Nanobody substitutions against a colicin immunity domain-containing protein

The target is a colicin immunity domain-containing protein from Gammaproteobacteria.

Target sequence, possibly one domain of the protein: MSVLLLRFAKSFAVGRLSAVVFSEAYIELWKIARDKGLLFADAPVLSECLSSIFCAADMYCGDDELREEYEFNDEQLRSEVFRVLQVVESN

Starting nanobody, numbered sequentially along the chain: QVQLQESGGGLVQAGGSLRLSCAASGRTGSIEKMGWFRQAPGKEREFVATVFFFSGRIVYADFVKGRFTLSRDNAKNMVYLQMNSLKPEDTAVYYCGAKAKIKSGSRRRSKRYWGQGTQVTVSS

Predicted starting complex, target first:
Amino acid sequence: MSVLLLRFAKSFAVGRLSAVVFSEAYIELWKIARDKGLLFADAPVLSECLSSIFCAADMYCGDDELREEYEFNDEQLRSEVFRVLQVVESN
Amino acid sequence: QVQLQESGGGLVQAGGSLRLSCAASGRTGSIEKMGWFRQAPGKEREFVATVFFFSGRIVYADFVKGRFTLSRDNAKNMVYLQMNSLKPEDTAVYYCGAKAKIKSGSRRRSKRYWGQGTQVTVSS
Repeated sequence: MSVLLLRFAKSFAVGRLSAVVFSEAYIELWKIARDKGLLFADAPVLSECLSSIFCAADMYCGDDELREEYEFNDEQLRSEVFRVLQVVESN
Repeated sequence: QVQLQESGGGLVQAGGSLRLSCAASGRTGSIEKMGWFRQAPGKEREFVATVFFFSGRIVYADFVKGRFTLSRDNAKNMVYLQMNSLKPEDTAVYYCGAKAKIKSGSRRRSKRYWGQGTQVTVSS
């Protein structure tokens, strides 16, 4: 499951998915993996990466009129996911 | 729809404490985030604190500086704002706010909901 989440995030980072589709799907997949105990054995770097992406997706708001200053727009989400993935891929 | 009801406001001396409560009802399963904003007379509504329901992350405005603590009752769709070390400049109407997904035709969109507000008055 963790590899699936990572590959899904990589697809978003390179532009294959919209921010709306990615954020909604990633949140659900992460919760399923957590509830089934499939994230328990992840190495600390991977665990931190997947949870950081989950938090970023949760802070995303795609509606310009509803978005608060502390929430991410499409580009901010994509940049944050890309940044977090670079940490894992360097290790 | 989501309905929000605040409680816990009142008059308190500077340095005192208050605990605000916000109860959500209606389609509460669609709530994505919930929190507190405030509006003082003649000023714009400003952000105080929000909890993101899926991650559990809490974000505070800079002026809070550890004086306020947001907490959530997972079972009851309630959020609380514990306000300590209150100052006269904290005087405002405090609004509970939530963002929730709604179905608009064949599309899912987010909508913002507000409570009626609760007055907090801090005397010097």

All structures and binding effects described here are computed rather than measured, so however plausible, they remain predictions.

1. E32D in CDR1 and K99R in CDR3 leave predicted affinity about the same, and the starting nanobody stays the incumbent. Binder E32 has no stable contact, and the shorter aspartate only grazes target D58. Arginine at 99 keeps the salt bridge to target E71 but gives up the lysine's packing and backbone hydrogen bond with target L66. Binder K33 meanwhile gains a hydrogen bond to target Y70, so gains and losses may cancel.

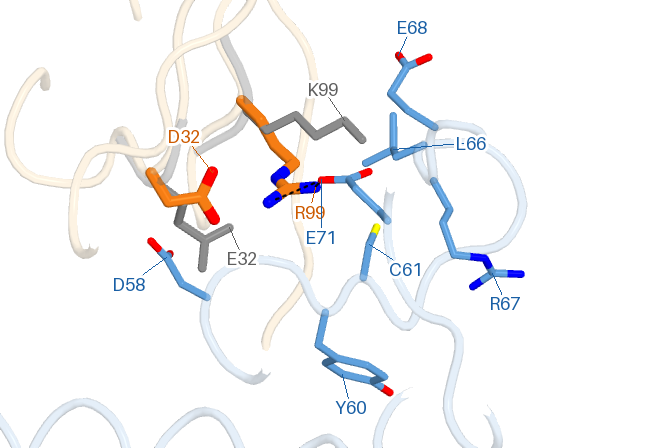
K99R and E32D near target D58, L66 and E71, with old side chains in gray, new ones in orange and target residues in blue. Dashes in these pictures mark polar contacts in a single prediction; the discussion ignores those that don't recur across predictions.

2. F54W in CDR2 with R109M in CDR3 is computed to be neutral, and neither is kept. Like the phenylalanine, tryptophan lies against target F54 and D58 and makes a backbone hydrogen bond to D58. Its larger ring also reaches target K31, with no evident benefit. Binder position 109 has no lasting contact in either form.

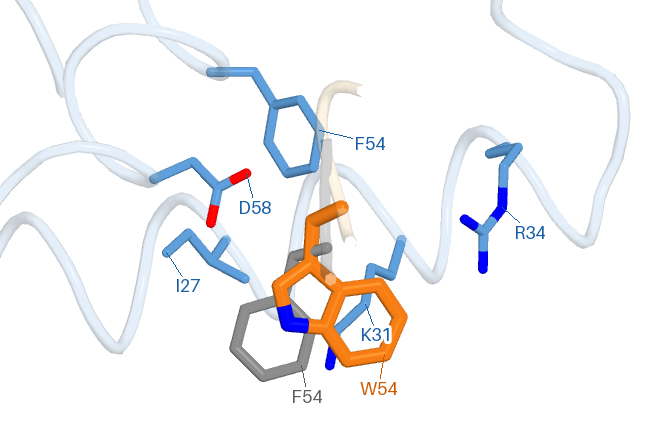
Binder F54W with target K31, F54 and D58.

3. With V59I in CDR2 and K111T in CDR3, predicted binding is essentially unchanged, and the incumbent stands. Isoleucine retains the valine's contact with target Y70 and extends to target M59. Threonine at 111 brushes target L66, where the lysine had no regular partner. These small additions seem too marginal to matter.

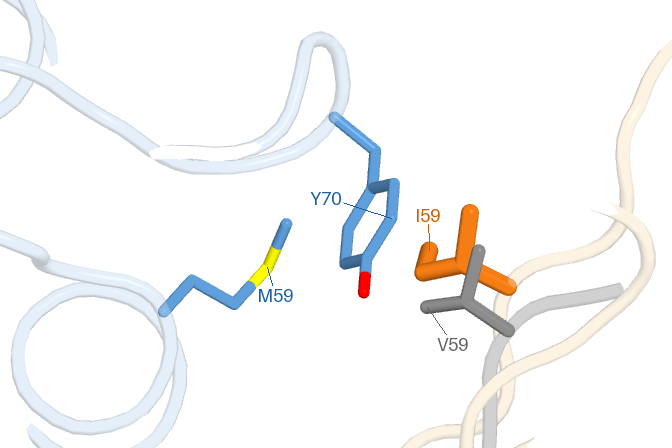
V59I beside target M59 and Y70.

4. S55G in CDR2 and R112G in CDR3 are predicted to impair binding severely and are dropped. In the incumbent, S55 nestles against target F54, C55 and D58, hydrogen bonding to D58 through both backbone and side chain. Binder R112 forms a salt bridge with target E68, rests on target L66 and hydrogen bonds to its backbone. The new complex cannot be modelled reliably. Glycine removes both side chains and may loosen the loops, but the two effects cannot be separated.

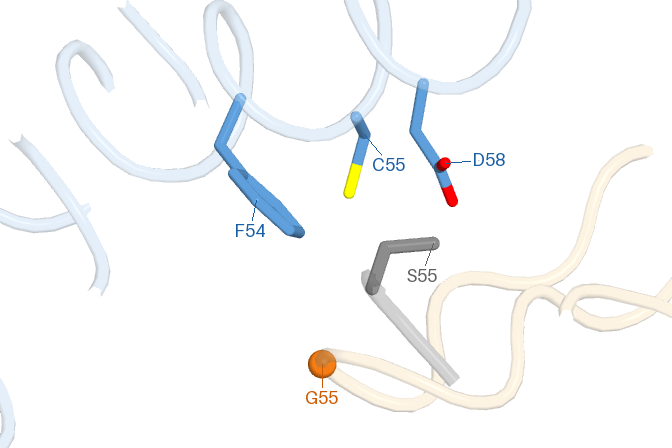
S55G with target F54, C55 and D58.

5. Predicted affinity is far lower with F52R in CDR2 and R112Y in CDR3, so the incumbent remains. Binder F52 sits among target D58, M59, Y70 and E71. Arginine might suit the nearby acids, but it probably cannot fill the space against methionine and tyrosine as a phenyl ring does. Tyrosine at 112 has no charge to pair with target E68. Either could be responsible, as the design has no dependable bound structure.

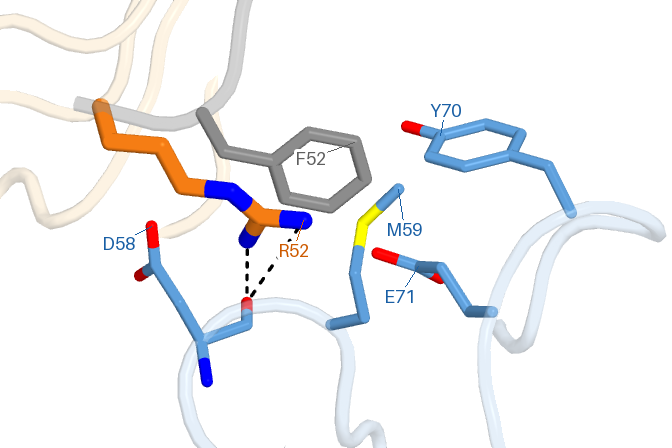
F52R among target D58, M59, Y70 and E71.

6. F52Y in CDR2 and S110K in CDR3 make no appreciable difference to predicted binding and are not adopted. Tyrosine preserves the ring's contacts and adds a hydrogen bond to target E71, while binder K99 loses its hydrogen bond to the backbone of target L66, possibly an even trade. Serine and lysine at 110 both merely skim L66.

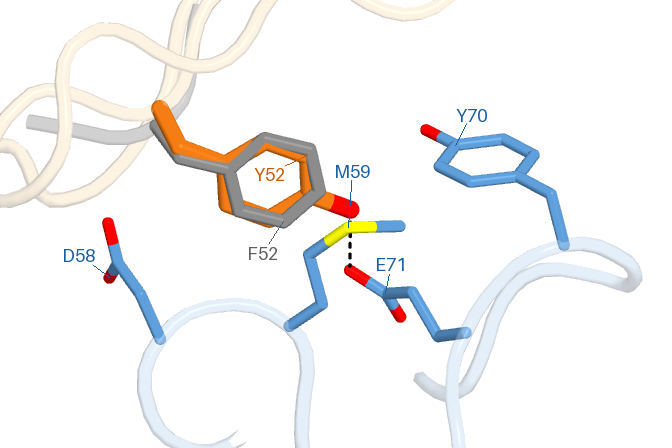
F52Y with target D58, M59, Y70 and E71.

7. The CDR3 pair K101A and S110A is computed to be neither favorable nor unfavorable, leaving the incumbent in place. Binder position 101 has no persistent contact before or after, and 110 stays at the fringe of target L66. Neither side chain appears to contribute much in this background.

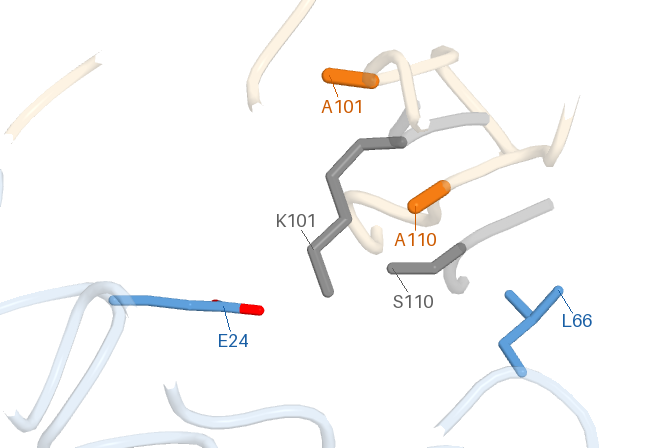
K101A and S110A with target E24 and L66.

8. F52H in CDR2 plus R112V in CDR3 is computed to be strongly unfavorable and is discarded. No trustworthy placement on the target emerges. Histidine is smaller and more polar than phenylalanine, so it may cover target M59 and Y70 poorly, and valine cannot replace the salt bridge to target E68. As in designs 4 and 5, the loss of binder R112 coincides with another interface substitution, so its share is unknown.

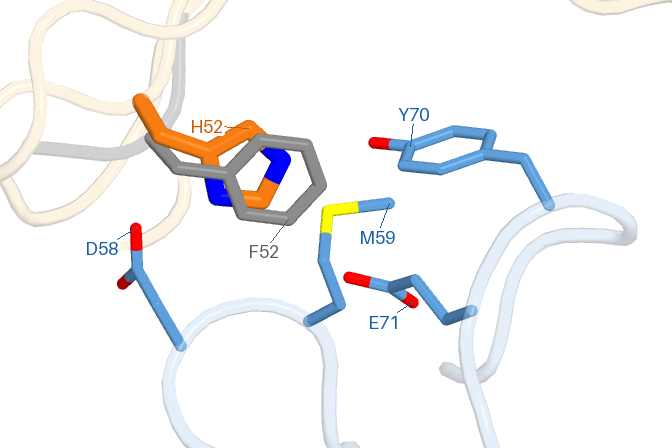
F52H among target D58, M59, Y70 and E71.

9. S55N and V59W, both in CDR2, lower predicted affinity, and the incumbent is retained. Both enlarge a residue that already touches the target: binder S55 at target F54, C55 and D58, and binder V59 at target Y70. Crowding, or disruption of the serine's hydrogen bonds to D58, is a reasonable guess, although the modelled binding mode is too uncertain to confirm either.

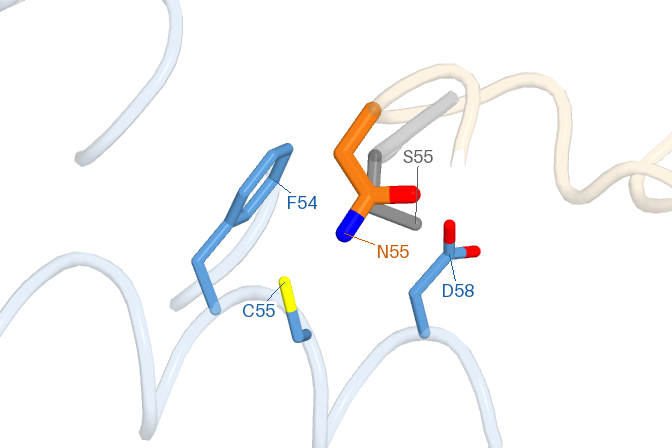
S55N, overlaid on the earlier design's pose, with target F54, C55 and D58.

10. R57V in CDR2 and K99R in CDR3 are predicted to improve binding, and this design becomes the incumbent. Binder R57 touched only target M59, whereas valine meets both C55 and M59, sulfur-containing side chains that suit a compact nonpolar partner. Arginine at 99 keeps the salt bridge to target E71 and the packing with L66, loses the hydrogen bond to the L66 backbone, and reaches target C61. Hydrogen bonds also appear from binder K33 to target Y70 and from binder R112 to the backbone of target E65. K99R brought no gain alongside E32D in design 1, which hints at a role for the valine or the combination, though neither substitution is tested alone.

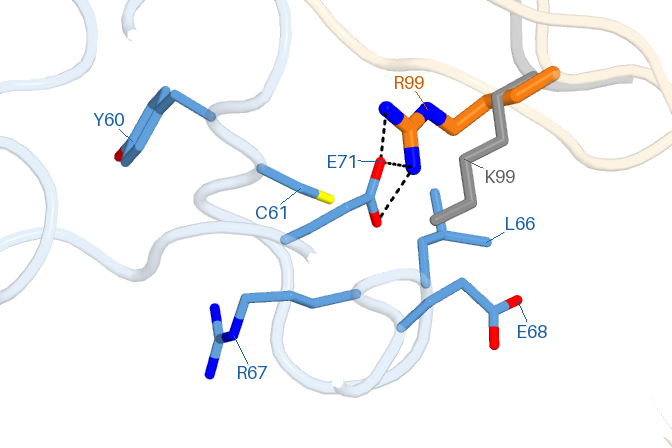
K99R with target C61, L66, E68 and E71.

11. Adding F52Y in CDR2 and R108L in CDR3 leaves predicted affinity level with the new incumbent, so neither is carried forward. Tyrosine again hydrogen bonds to target E71, and leucine gives up the contact that binder R108 makes with target E24. Binder R99 gains a hydrogen bond to the backbone of target L66 as R112 loses the one to target E65. As in design 6, the added hydroxyl seems tolerated without being useful.

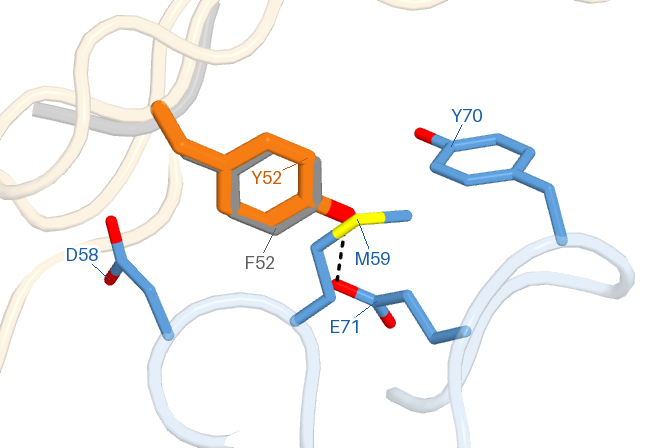
F52Y beside target D58, M59, Y70 and E71.

12. The CDR2 substitutions F53I and S55K are computed to be unfavorable and are not kept. Isoleucine loses the faint contact of binder F53 with target D58. Lysine at 55 still touches target F54 and C55, reaches W30 and hydrogen bonds to S51, but the serine's bonds to D58 are gone. Binder F54 shifts from target D58 to W30 and K31, binder F52 loses target E71, and binder V57 loses target C55. The loop appears to be displaced, and its new contacts evidently do not make up for the old ones.

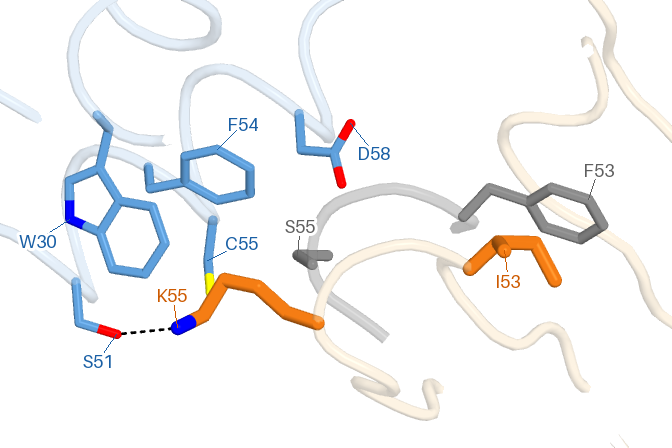
S55K and F53I with target W30, S51, F54, C55 and D58.

13. V57F in CDR2 with R99D in CDR3 gives much lower predicted affinity, and the incumbent holds. Aspartate puts a negative charge where binder R99 paired with target E71, and it is probably too short to reach target C61 and L66. Phenylalanine may also be too bulky for the valine's place at target C55 and M59. Without a reliable model of the complex, both explanations are inferences.

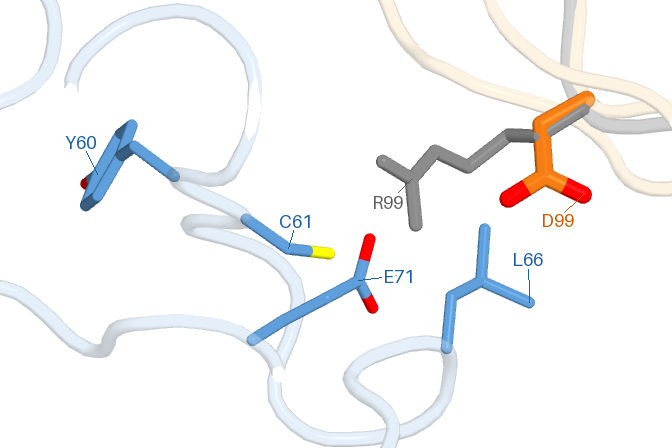
R99D near target Y60, C61, L66 and E71.

14. R99M and R112Q, both in CDR3, are predicted to impair binding greatly and are set aside. Methionine can still pack and glutamine can still hydrogen bond, but neither can reproduce the arginines' salt bridges to target E71 and E68. The design finds no convincing bound arrangement, consistent with this acidic target loop needing positive partners.

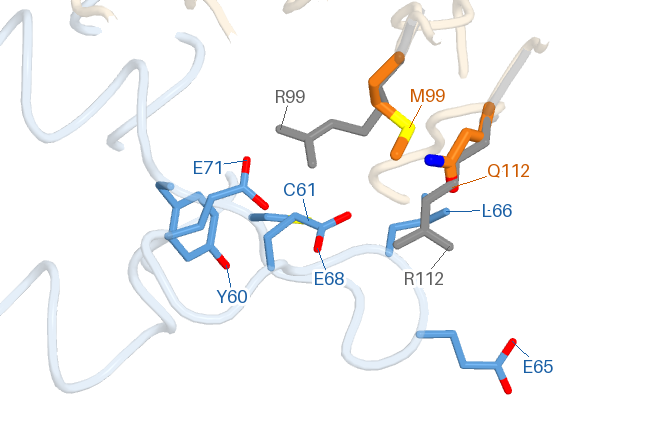
R99M and R112Q, overlaid on the earlier design's pose, with target C61, E65, L66, E68 and E71.

15. Predicted affinity falls sharply with F52P and F53Y in CDR2, so the incumbent is unchanged. Proline removes the aromatic ring lying against target D58, M59, Y70 and E71, and it constrains the backbone. Binder F53 only skirts target D58, making tyrosine there look like the milder change. However, the pair is not separated, and its position on the target is unresolved.

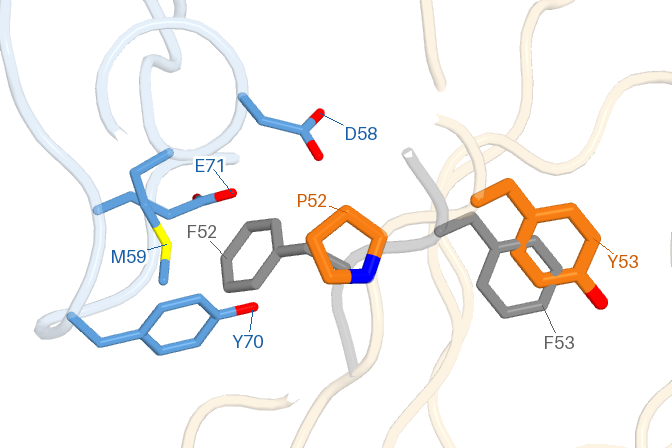
F52P and F53Y with target D58, M59, Y70 and E71.

16. K33D in CDR1 and F54I in CDR2 are computed to be highly unfavorable, and both are dropped. Binder K33 hydrogen bonds to target Y70 and forms a salt bridge with target E71, whereas aspartate sets a like charge next to that glutamate. Isoleucine at 54 keeps contact with target D58 and adds target I27 and F54. Binder R99 also loses target C61, and R112 its hydrogen bond to the backbone of target E65. Charge repulsion is a likely explanation, though an effect of the isoleucine cannot be excluded.

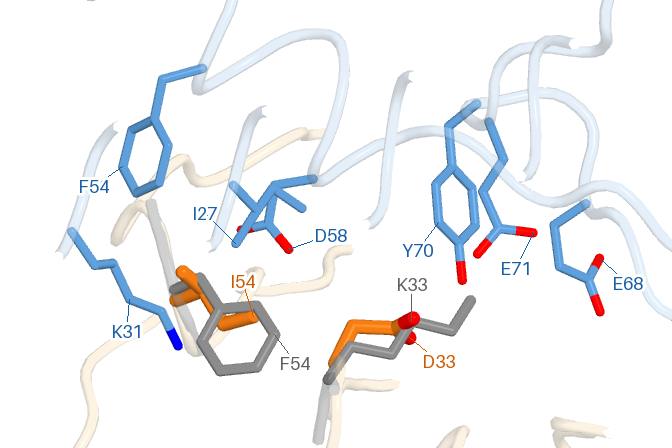
Binder K33D and F54I with target I27, F54, D58, Y70 and E71.

17. With F54A in CDR2 and R108L in CDR3, predicted affinity is far higher, and the design replaces the incumbent. Beforehand, binder F54 leans only on target D58. Alanine instead touches target F54 and makes a backbone hydrogen bond to D58, perhaps because a small side chain lets the loop settle closer. Leucine at 108 loses the contact with target E24, and binder R112 loses its bond to the backbone of target E65. R108L gave no gain with F52Y in design 11, which points toward the alanine without isolating it. The starting phenylalanine made the same contacts as this alanine, so contacts alone do not explain the size of the gain.

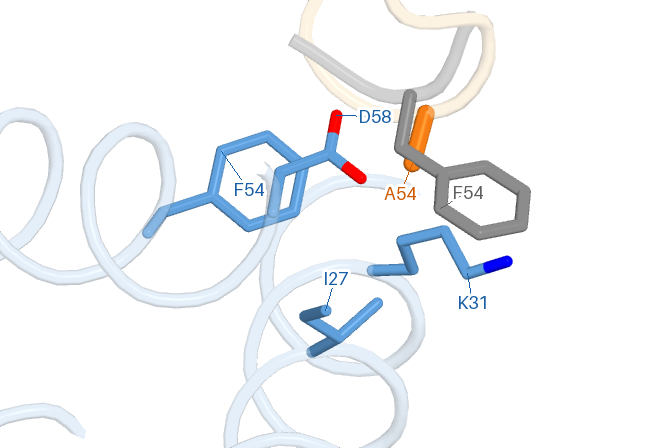
Binder F54A with target I27, K31, F54 and D58.

Design 17 is the best overall. It carries F54A, R57V, K99R and R108L, has a confidently modelled interface, and is predicted to bind far better than the starting nanobody.

Final sequence: QVQLQESGGGLVQAGGSLRLSCAASGRTGSIEKMGWFRQAPGKEREFVATVFFASGVIVYADFVKGRFTLSRDNAKNMVYLQMNSLKPEDTAVYYCGARAKIKSGSRLRSKRYWGQGTQVTVSS

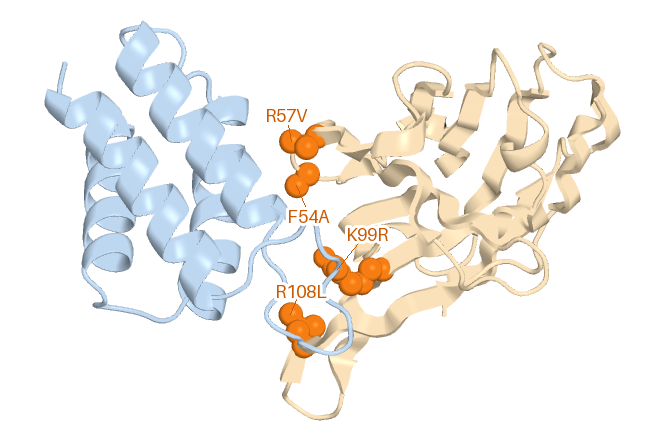
The final complex, with the target in pale blue, the binder in pale orange and side chains that differ from the start as orange spheres.

The predictions favor positive side chains facing the target's acidic loop: binder K33 and an arginine or lysine at 99 for target E71, and binder R112 for target E68 and the L66 backbone. Binder K101 also pairs with target E24 in the final model, although it seems dispensable in the starting background. Around target Y70, the preferred binder has phenylalanine or tyrosine at 52 and valine or isoleucine at 59, supported by F47 and T50, with binder F37 against target E68.

Along the target helix bearing F54, C55, D58 and M59, the predictions favor a compact CDR2: alanine at 54, serine at 55 to hydrogen bond with D58, and valine at 57 against C55. Although every substitution is seen as part of a pair, the computed trends argue against acidic residues at binder positions 33 or 99, removing the charge at 112, losing the six-membered aromatic ring at 52, and replacing S55 with glycine or a larger side chain.